# Recognition of a helical surface on TraB by a minibinder

The surface that this binder covers is built from helices, with leucines, alanines, methionines and a phenylalanine lying among polar and charged side chains. It belongs to the conjugal transfer protein TraB of Streptomyces, and the sequence used here may represent a single domain.

Target sequence: MSEIEPYKAPAVPAISTGGGALSFMRLLGSMVTLVGQAVALKEMAHLLKKRMEKDADDHDKISDMCAEAEVEPYFTGLITDAGTALREVANASGELSGAADDLATNAKAFGSAHKTEYQGIYEAVQAAKRRGIRQARPGFYRTR

The binder is an 80-residue minibinder whose starting form cannot be placed on the target with confidence.

Starting sequence: VSLRGRKRRPSRLPRPSTPRHRAAQAKLAEQLGRILRSIRVDARGDGETSRLFVRQAETLIDDALDEYDLDPDAVERLAA

Structure prediction before any mutation:
Amino acid sequence: MSEIEPYKAPAVPAISTGGGALSFMRLLGSMVTLVGQAVALKEMAHLLKKRMEKDADDHDKISDMCAEAEVEPYFTGLITDAGTALREVANASGELSGAADDLATNAKAFGSAHKTEYQGIYEAVQAAKRRGIRQARPGFYRTR
Amino acid sequence: VSLRGRKRRPSRLPRPSTPRHRAAQAKLAEQLGRILRSIRVDARGDGETSRLFVRQAETLIDDALDEYDLDPDAVERLAA
């Protein structure tokens, strides 16, 4: 087993009794997870939209066929009403897909800004650990 | 099944208290509010697909509230 380069050291679980460096790494991981969840939701919502639009179109076709066959308007109206409800769900799913996409974008921007602000602190803690220094700025302890 | 978030987590991630950081949190809360509003429409459906979809969206919201220390009341107001 060879010695590890300082800049390739594993995560810093051992130097933090207050959890500051670990909490920073968890925040970075949490942002990646949220982006993945938001992208998955965006894609599911888009597929649901398309399925509901297709089903609504099919209901309109069936209603038209029934009307040509002189089916009573009460029954063709029920079919049309179901199609309208399906379009309402499709529209809401489209809005949800857009919101999830925006969430993923904003979460990435938040994570990038957060990483920039804390990157210097993380690097200072790594350098201090390599020299045997045990403390980071006191602010890390306030959130644990 | 789990005992989801019956209690608030006692610990929070460290964060700067800057206006820029708070503005970023507000943007995330806004998007969660839009998601919550949209799934309330989808929840009117009775199908199994709608229920699973709504549950996944609710899980996303719950995870984001905890992980980013967002105010649930603010998200509710934005969803109204």
């Amino acid at each position: 087993m060879s010695e590890i380069e300082p800049y390739k050291a594993p995560a810093v679980p051992a130097i933090s009794t207050g959890g500051g460096a670990l909490s920073f790494m968890r925040l970075l991981g949490s942002m990646v997870t949220l982006v993945g969840q938001a992208v998955a939701l965006k894609e599911m919502a888009h597929l649901l939209k398309k399925r509901m639009e297709k089903d609504a179109d099919d209901h309109d076709k069936i209603s038209d066929m029934c009307a040509e066959a002189e089916v009573e308007p009460y029954f063709t109206g029920l079919i049309t009403d179901a199609g309208t409800a399906l379009r309402e769900v499709a529209n809401a799913s489209g809005e949800l897909s857009g919101a999830a996409d925006d969430l993923a974008t904003n979460a990435k921007a938040f994570g990038s800004a957060h990483k920039t602000e804390y990157q210097g602190i993380y690097e200072a803690v790594q350098a201090a650990k390599r020299r045997g220094i045990r403390q980071a700025r006191p602010g890390f302890y306030r959130t644990r | 099944v789990s005992l989801r978030g019956r209690k608030r987590r006692p610990s929070r991630l460290p964060r700067p208290s800057t206006p820029r950081h708070r503005a970023a949190q507000a943007k995330l809360a806004e998007q969660l509010g839009r998601i919550l509003r949209s799934i309330r429409v989808d929840a009117r459906g009775d199908g199994e697909t709608s229920r699973l979809f709504v549950r996944q969206a609710e899980t996303l919201i719950d995870d984001a509230l905890d992980e980013y220390d967002l105010d649930p009341d603010a998200v509710e107001r934005l969803a109204a």

Every structure and outcome below is a computational prediction, not a laboratory measurement. Each design is made from the best one so far, the incumbent, and ranked against it. Edits always refer to binder residues.

## P14→G

P14→G appears to improve predicted binding. The binder now takes a definite pose, although G14, in a loop, makes no lasting contact with the target. Exchanging rigid proline for flexible glycine may let the loop settle more easily, but contacts do not explain the gain. The edit is carried forward.

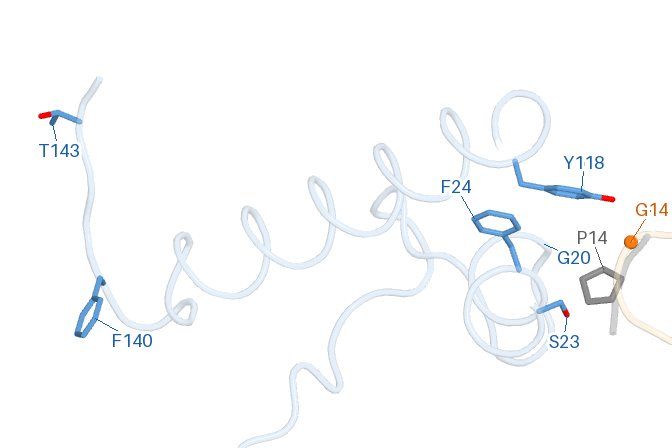
P14→G with target G20, S23, F24, Y118, F140 and T143; close-ups show the old side chain in gray, the new one in orange and target residues in blue. Here and below, any dashes link polar atoms that lie close in one sampled model; the description keeps to bonds found in a majority of the models.

## D42→N

In silico, the affinity of the D42→N design falls far below the incumbent's. D42, in the binder's first helix, forms a hydrogen bond with target S93; with asparagine, no reliable pose emerges. Asparagine is similar in size and can also form hydrogen bonds, so that contact does not explain the loss. The incumbent stays.

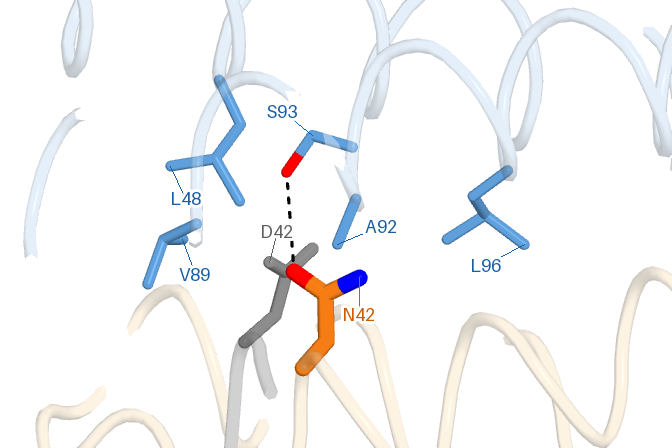
D42→N with target L48, V89, A92, S93 and L96.

## V41→S

Relative to the incumbent, V41→S is expected to bind far worse. V41 of the first helix rests against target A92, whereas the serine design cannot be placed with confidence. A small polar side chain is probably a poor substitute for valine opposite an alanine methyl group. Valine is retained.

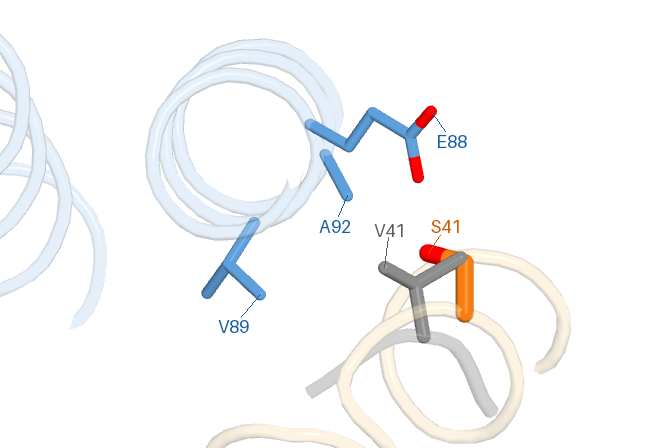
V41→S, laid onto the earlier design's pose, with target E88, V89 and A92.

## D63→F

D63→F appears to strengthen modelled binding. In the binder's second helix, D63 forms a hydrogen bond with target Q37, while F63 lies across target S30, T33 and L34. Elsewhere, binder Q56 loses contact with target M44. Covering this stretch of helix with a broad ring may outweigh the lost interactions. This design becomes the incumbent.

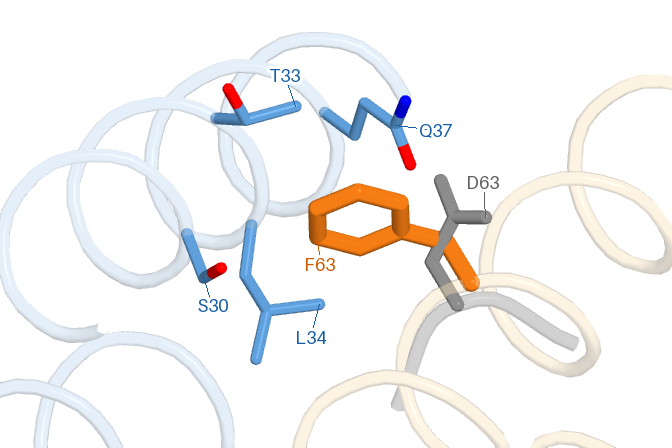
D63→F with target S30, T33, L34 and Q37.

## E67→F

The computed affinity of the E67→F design declines steeply. One turn along from binder F63, E67 makes a salt bridge with target R26 and both touches and hydrogen-bonds to target S30. With phenylalanine, the pose becomes uncertain. The ring can supply neither polar interaction, which plausibly accounts for the decline. Glutamate stays.

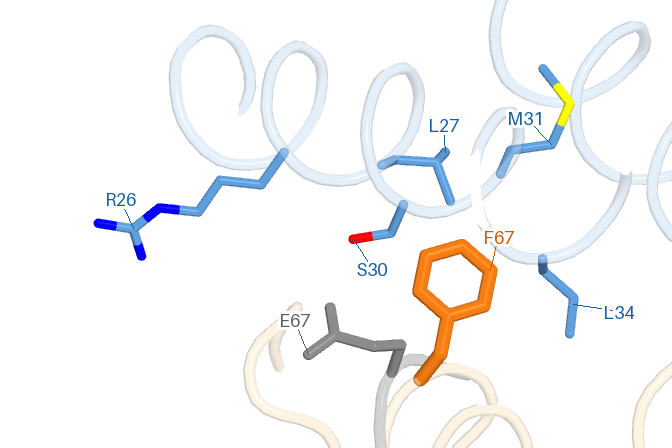
E67→F with target R26, L27, S30, M31 and L34.

## S38→M

Relative to the incumbent, S38→M is predicted to bind worse. S38, in the first helix, touches target L96 and forms a hydrogen bond with the backbone of target A92. Methionine spreads over target A92, E95 and L96, and binder T49 gains a hydrogen bond to target R51. The wider contact apparently fails to compensate for the serine's hydrogen bond or compact fit. The edit is set aside.

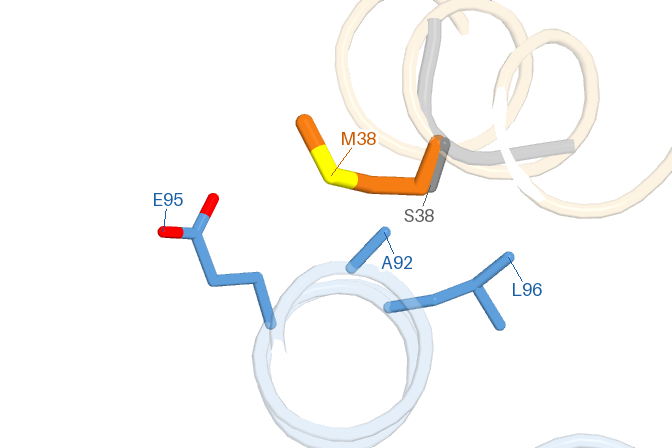
S38→M with target A92, E95 and L96.

## V41→L

V41→L appears to impair predicted binding severely. Valine sits against target A92, but leucine leaves the binder without a dependable pose. Since serine also fares badly, the position seems to need valine's compact, branched shape as well as its nonpolar character. The incumbent is unchanged.

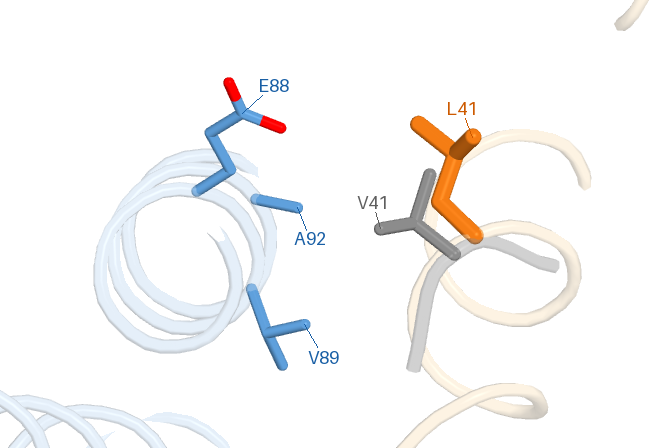
V41→L with target E88, V89 and A92.

## F63→I

In silico, affinity drops sharply with F63→I. The incumbent's ring covers target S30, T33 and L34, whereas the isoleucine design has no well-defined placement. Hydrophobicity alone is evidently insufficient. Isoleucine branches next to the backbone, which may strain the helix or its fit against the target. F63 remains.

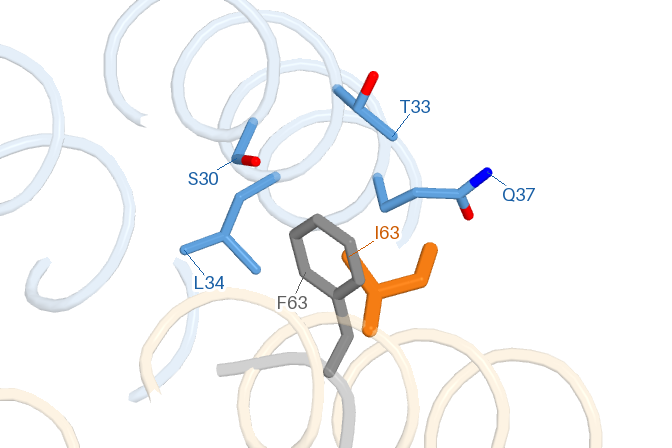
F63→I with target S30, T33, L34 and Q37.

## A24→L

A24→L is expected to bind about as well as the incumbent. A24 of the first helix touches target F110. Leucine keeps that contact and also reaches target A109, while binder A64 loses contact with target L34. There seems to be room for a larger side chain, with no net benefit, and alanine stays.

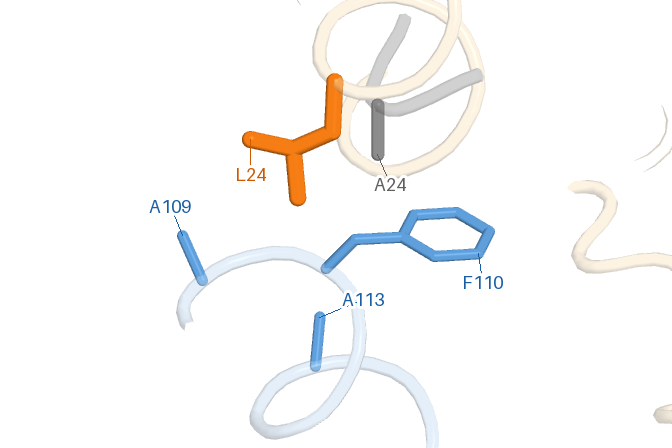
A24→L with target A109, F110 and A113.

## Q31→F

Q31→F appears to weaken modelled binding greatly. Q31, in the first helix, lies against target D102 and L103; with phenylalanine, no convincing pose is found. A bulky nonpolar ring may be hard to accommodate beside the target's carboxylate. The edit is not kept.

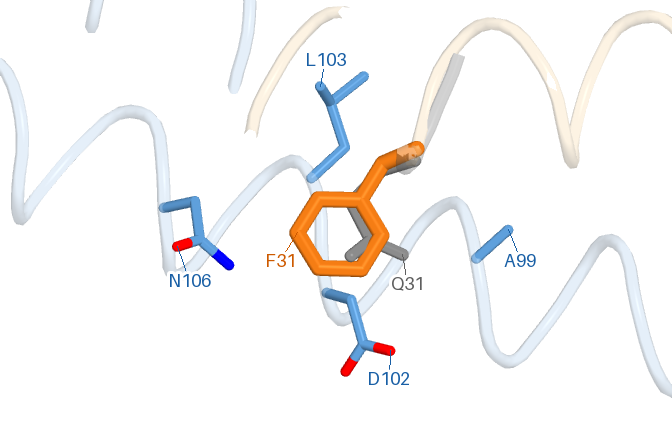
Q31→F with target A99, D102, L103 and N106.

## D42→L

The computed affinity of the D42→L design rises far above the incumbent's. The hydrogen bond to target S93 gives way to nonpolar contact with target A92. Binder Q56 regains target M44, while binder F53 and A57 lose contact with target L96 and L41, respectively. Asparagine also removes the charge yet fares badly, so the benefit probably comes from placing a hydrocarbon side chain on a largely nonpolar patch. This design becomes the incumbent.

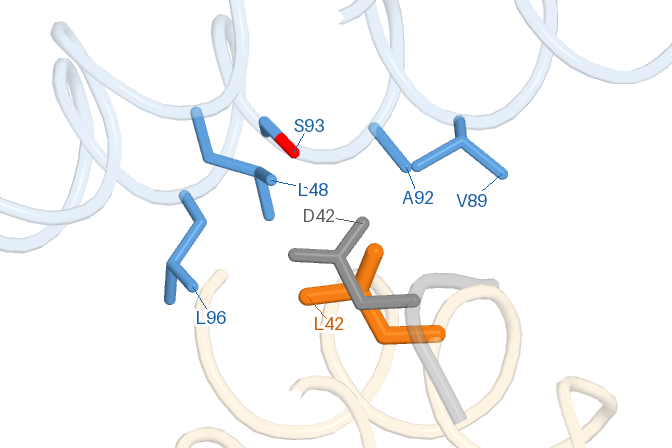
D42→L with target L48, V89, A92, S93 and L96.

## S17→N

Relative to the incumbent, S17→N is predicted to bind about the same. Neither side chain at this loop position holds a contact with the target, which is consistent with the outcome. Binder T49 comes against target L48 without evident benefit. Serine is retained.

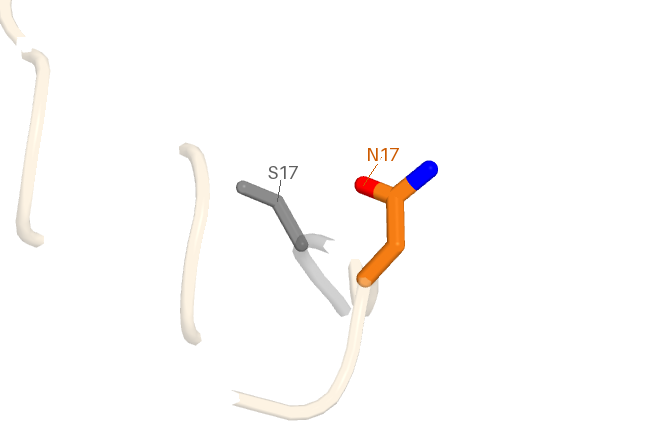
S17→N, with no target residue near enough to be drawn.

## R15→I/F53→T

R15→I/F53→T appears to improve predicted binding. In the loop, R15 lies against target Y118, whereas I15 meets target F110. In the second helix, F53 spans target L41, M44, A45 and L48, of which the smaller T53 keeps M44 and L48.

The loop also engages more broadly: binder L13, P16 and T18 now touch target R26, H114 and E117, respectively, although binder E67 no longer nestles against target S30. A better-seated loop is a plausible explanation, but neither edit is tested alone, so the credit cannot be divided. Both are carried forward.

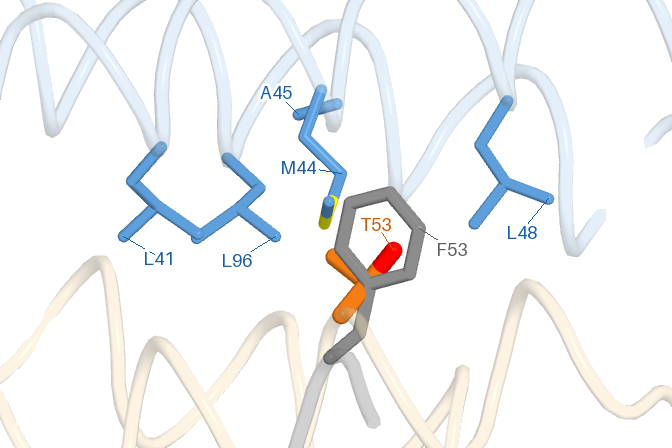
F53→T with target L41, M44, A45, L48 and L96.

## F63→A

In silico, the affinity of the F63→A design is on par with the incumbent's. Alanine gives up the ring's contacts with target S30, T33 and L34 and only grazes target Q37, while binder Y68 gains a hydrogen bond to target S30. The ring therefore seems dispensable in this background. Its earlier advantage may owe something to the removal of aspartate, and alanine, unlike isoleucine, has no branch to crowd the helix. The incumbent keeps F63.

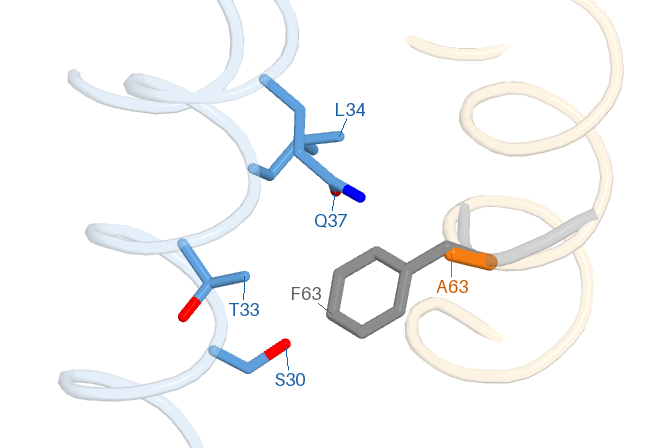
F63→A with target S30, T33, L34 and Q37.

## T59→L

T59→L is expected to bind much as the incumbent does. At this second-helix position, threonine and leucine alike only brush target Q37. Binder L60 gains contact with target L41, and binder L42 loses contact with target V89. The position seems too peripheral for added hydrophobicity to matter, and threonine stays.

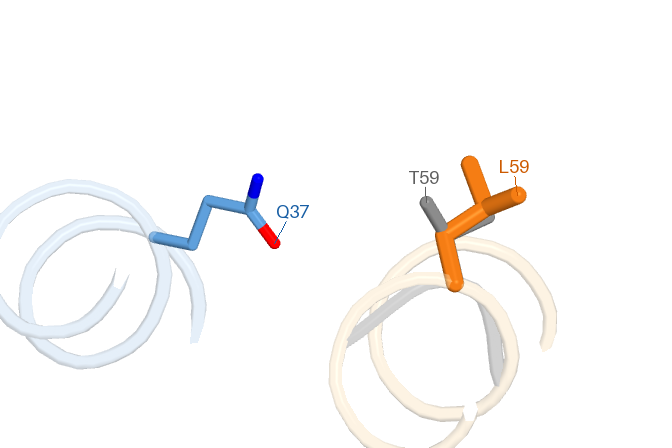
T59→L with target Q37.

## Q31→D/T59→R

Q31→D/T59→R appears to leave modelled binding about the same. In the incumbent, Q31 touches target D102 and L103 and forms a hydrogen bond with target N106. Aspartate preserves these interactions and adds a hydrogen bond to the backbone of target L103, but brings its negative charge close to that of target D102. R59, like threonine, makes only glancing contact with target Q37.

Elsewhere, binder L60 reaches target L41, and binder R34 loses its salt bridge with target E95. Gains and losses may cancel, though the effects of the two edits cannot be separated. Neither is kept.

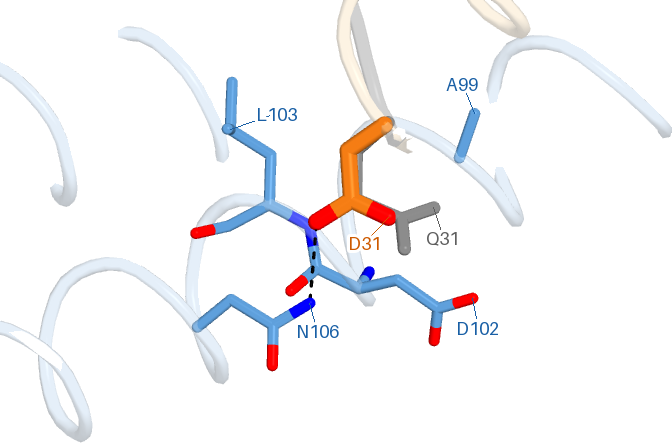
Q31→D with target A99, D102, L103 and N106.

## The resulting interface

The best design carries P14→G/R15→I/D42→L/F53→T/D63→F. It has a confidently modelled interface and is predicted to bind far better than the start.

Final sequence: VSLRGRKRRPSRLGIPSTPRHRAAQAKLAEQLGRILRSIRVLARGDGETSRLTVRQAETLIDFALDEYDLDPDAVERLAA

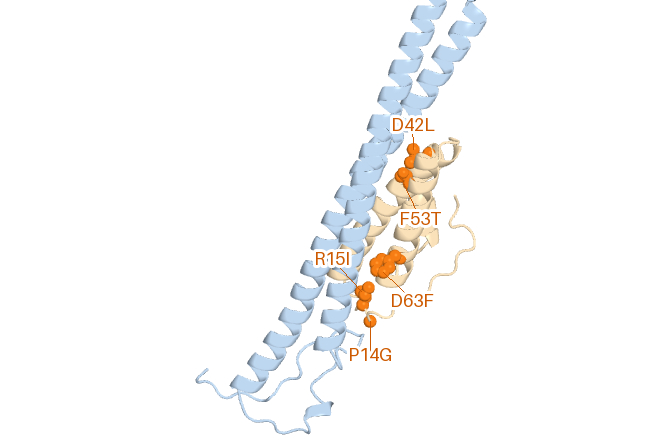
The whole final complex, with the target in pale blue, the binder in pale orange and the side chains that differ from the start as orange spheres.

The predictions favor a nonpolar core supplied by two binder helices. In the first, binder A24 and L28 meet target F110, L28 and L32 meet target L103, and I35 and I39 cover target L96. In the second, binder L60 and Y68 rest on target L34. Leucine at binder position 42, which finally lies against target L48, V89 and A92, gives the largest predicted gain. The binder's loop extends the interface, with glycine favored at 14 and isoleucine at 15, the latter tested only alongside threonine at 53.

Around this core, the predictions favor matching size and polarity: compact valine at binder position 41, small serine at 38, a polar side chain at 31 near target D102 and N106, and glutamate at 67 to hydrogen-bond with target S30. Binder position 63 accepts phenylalanine or alanine, and positions 17, 24 and 59 tolerate the edits tried. The predictions disfavor phenylalanine at 31 or 67, methionine at 38, serine or leucine at 41, asparagine at 42 and isoleucine at 63. Added hydrophobicity is expected to help where its shape fits and it displaces no important polar interaction.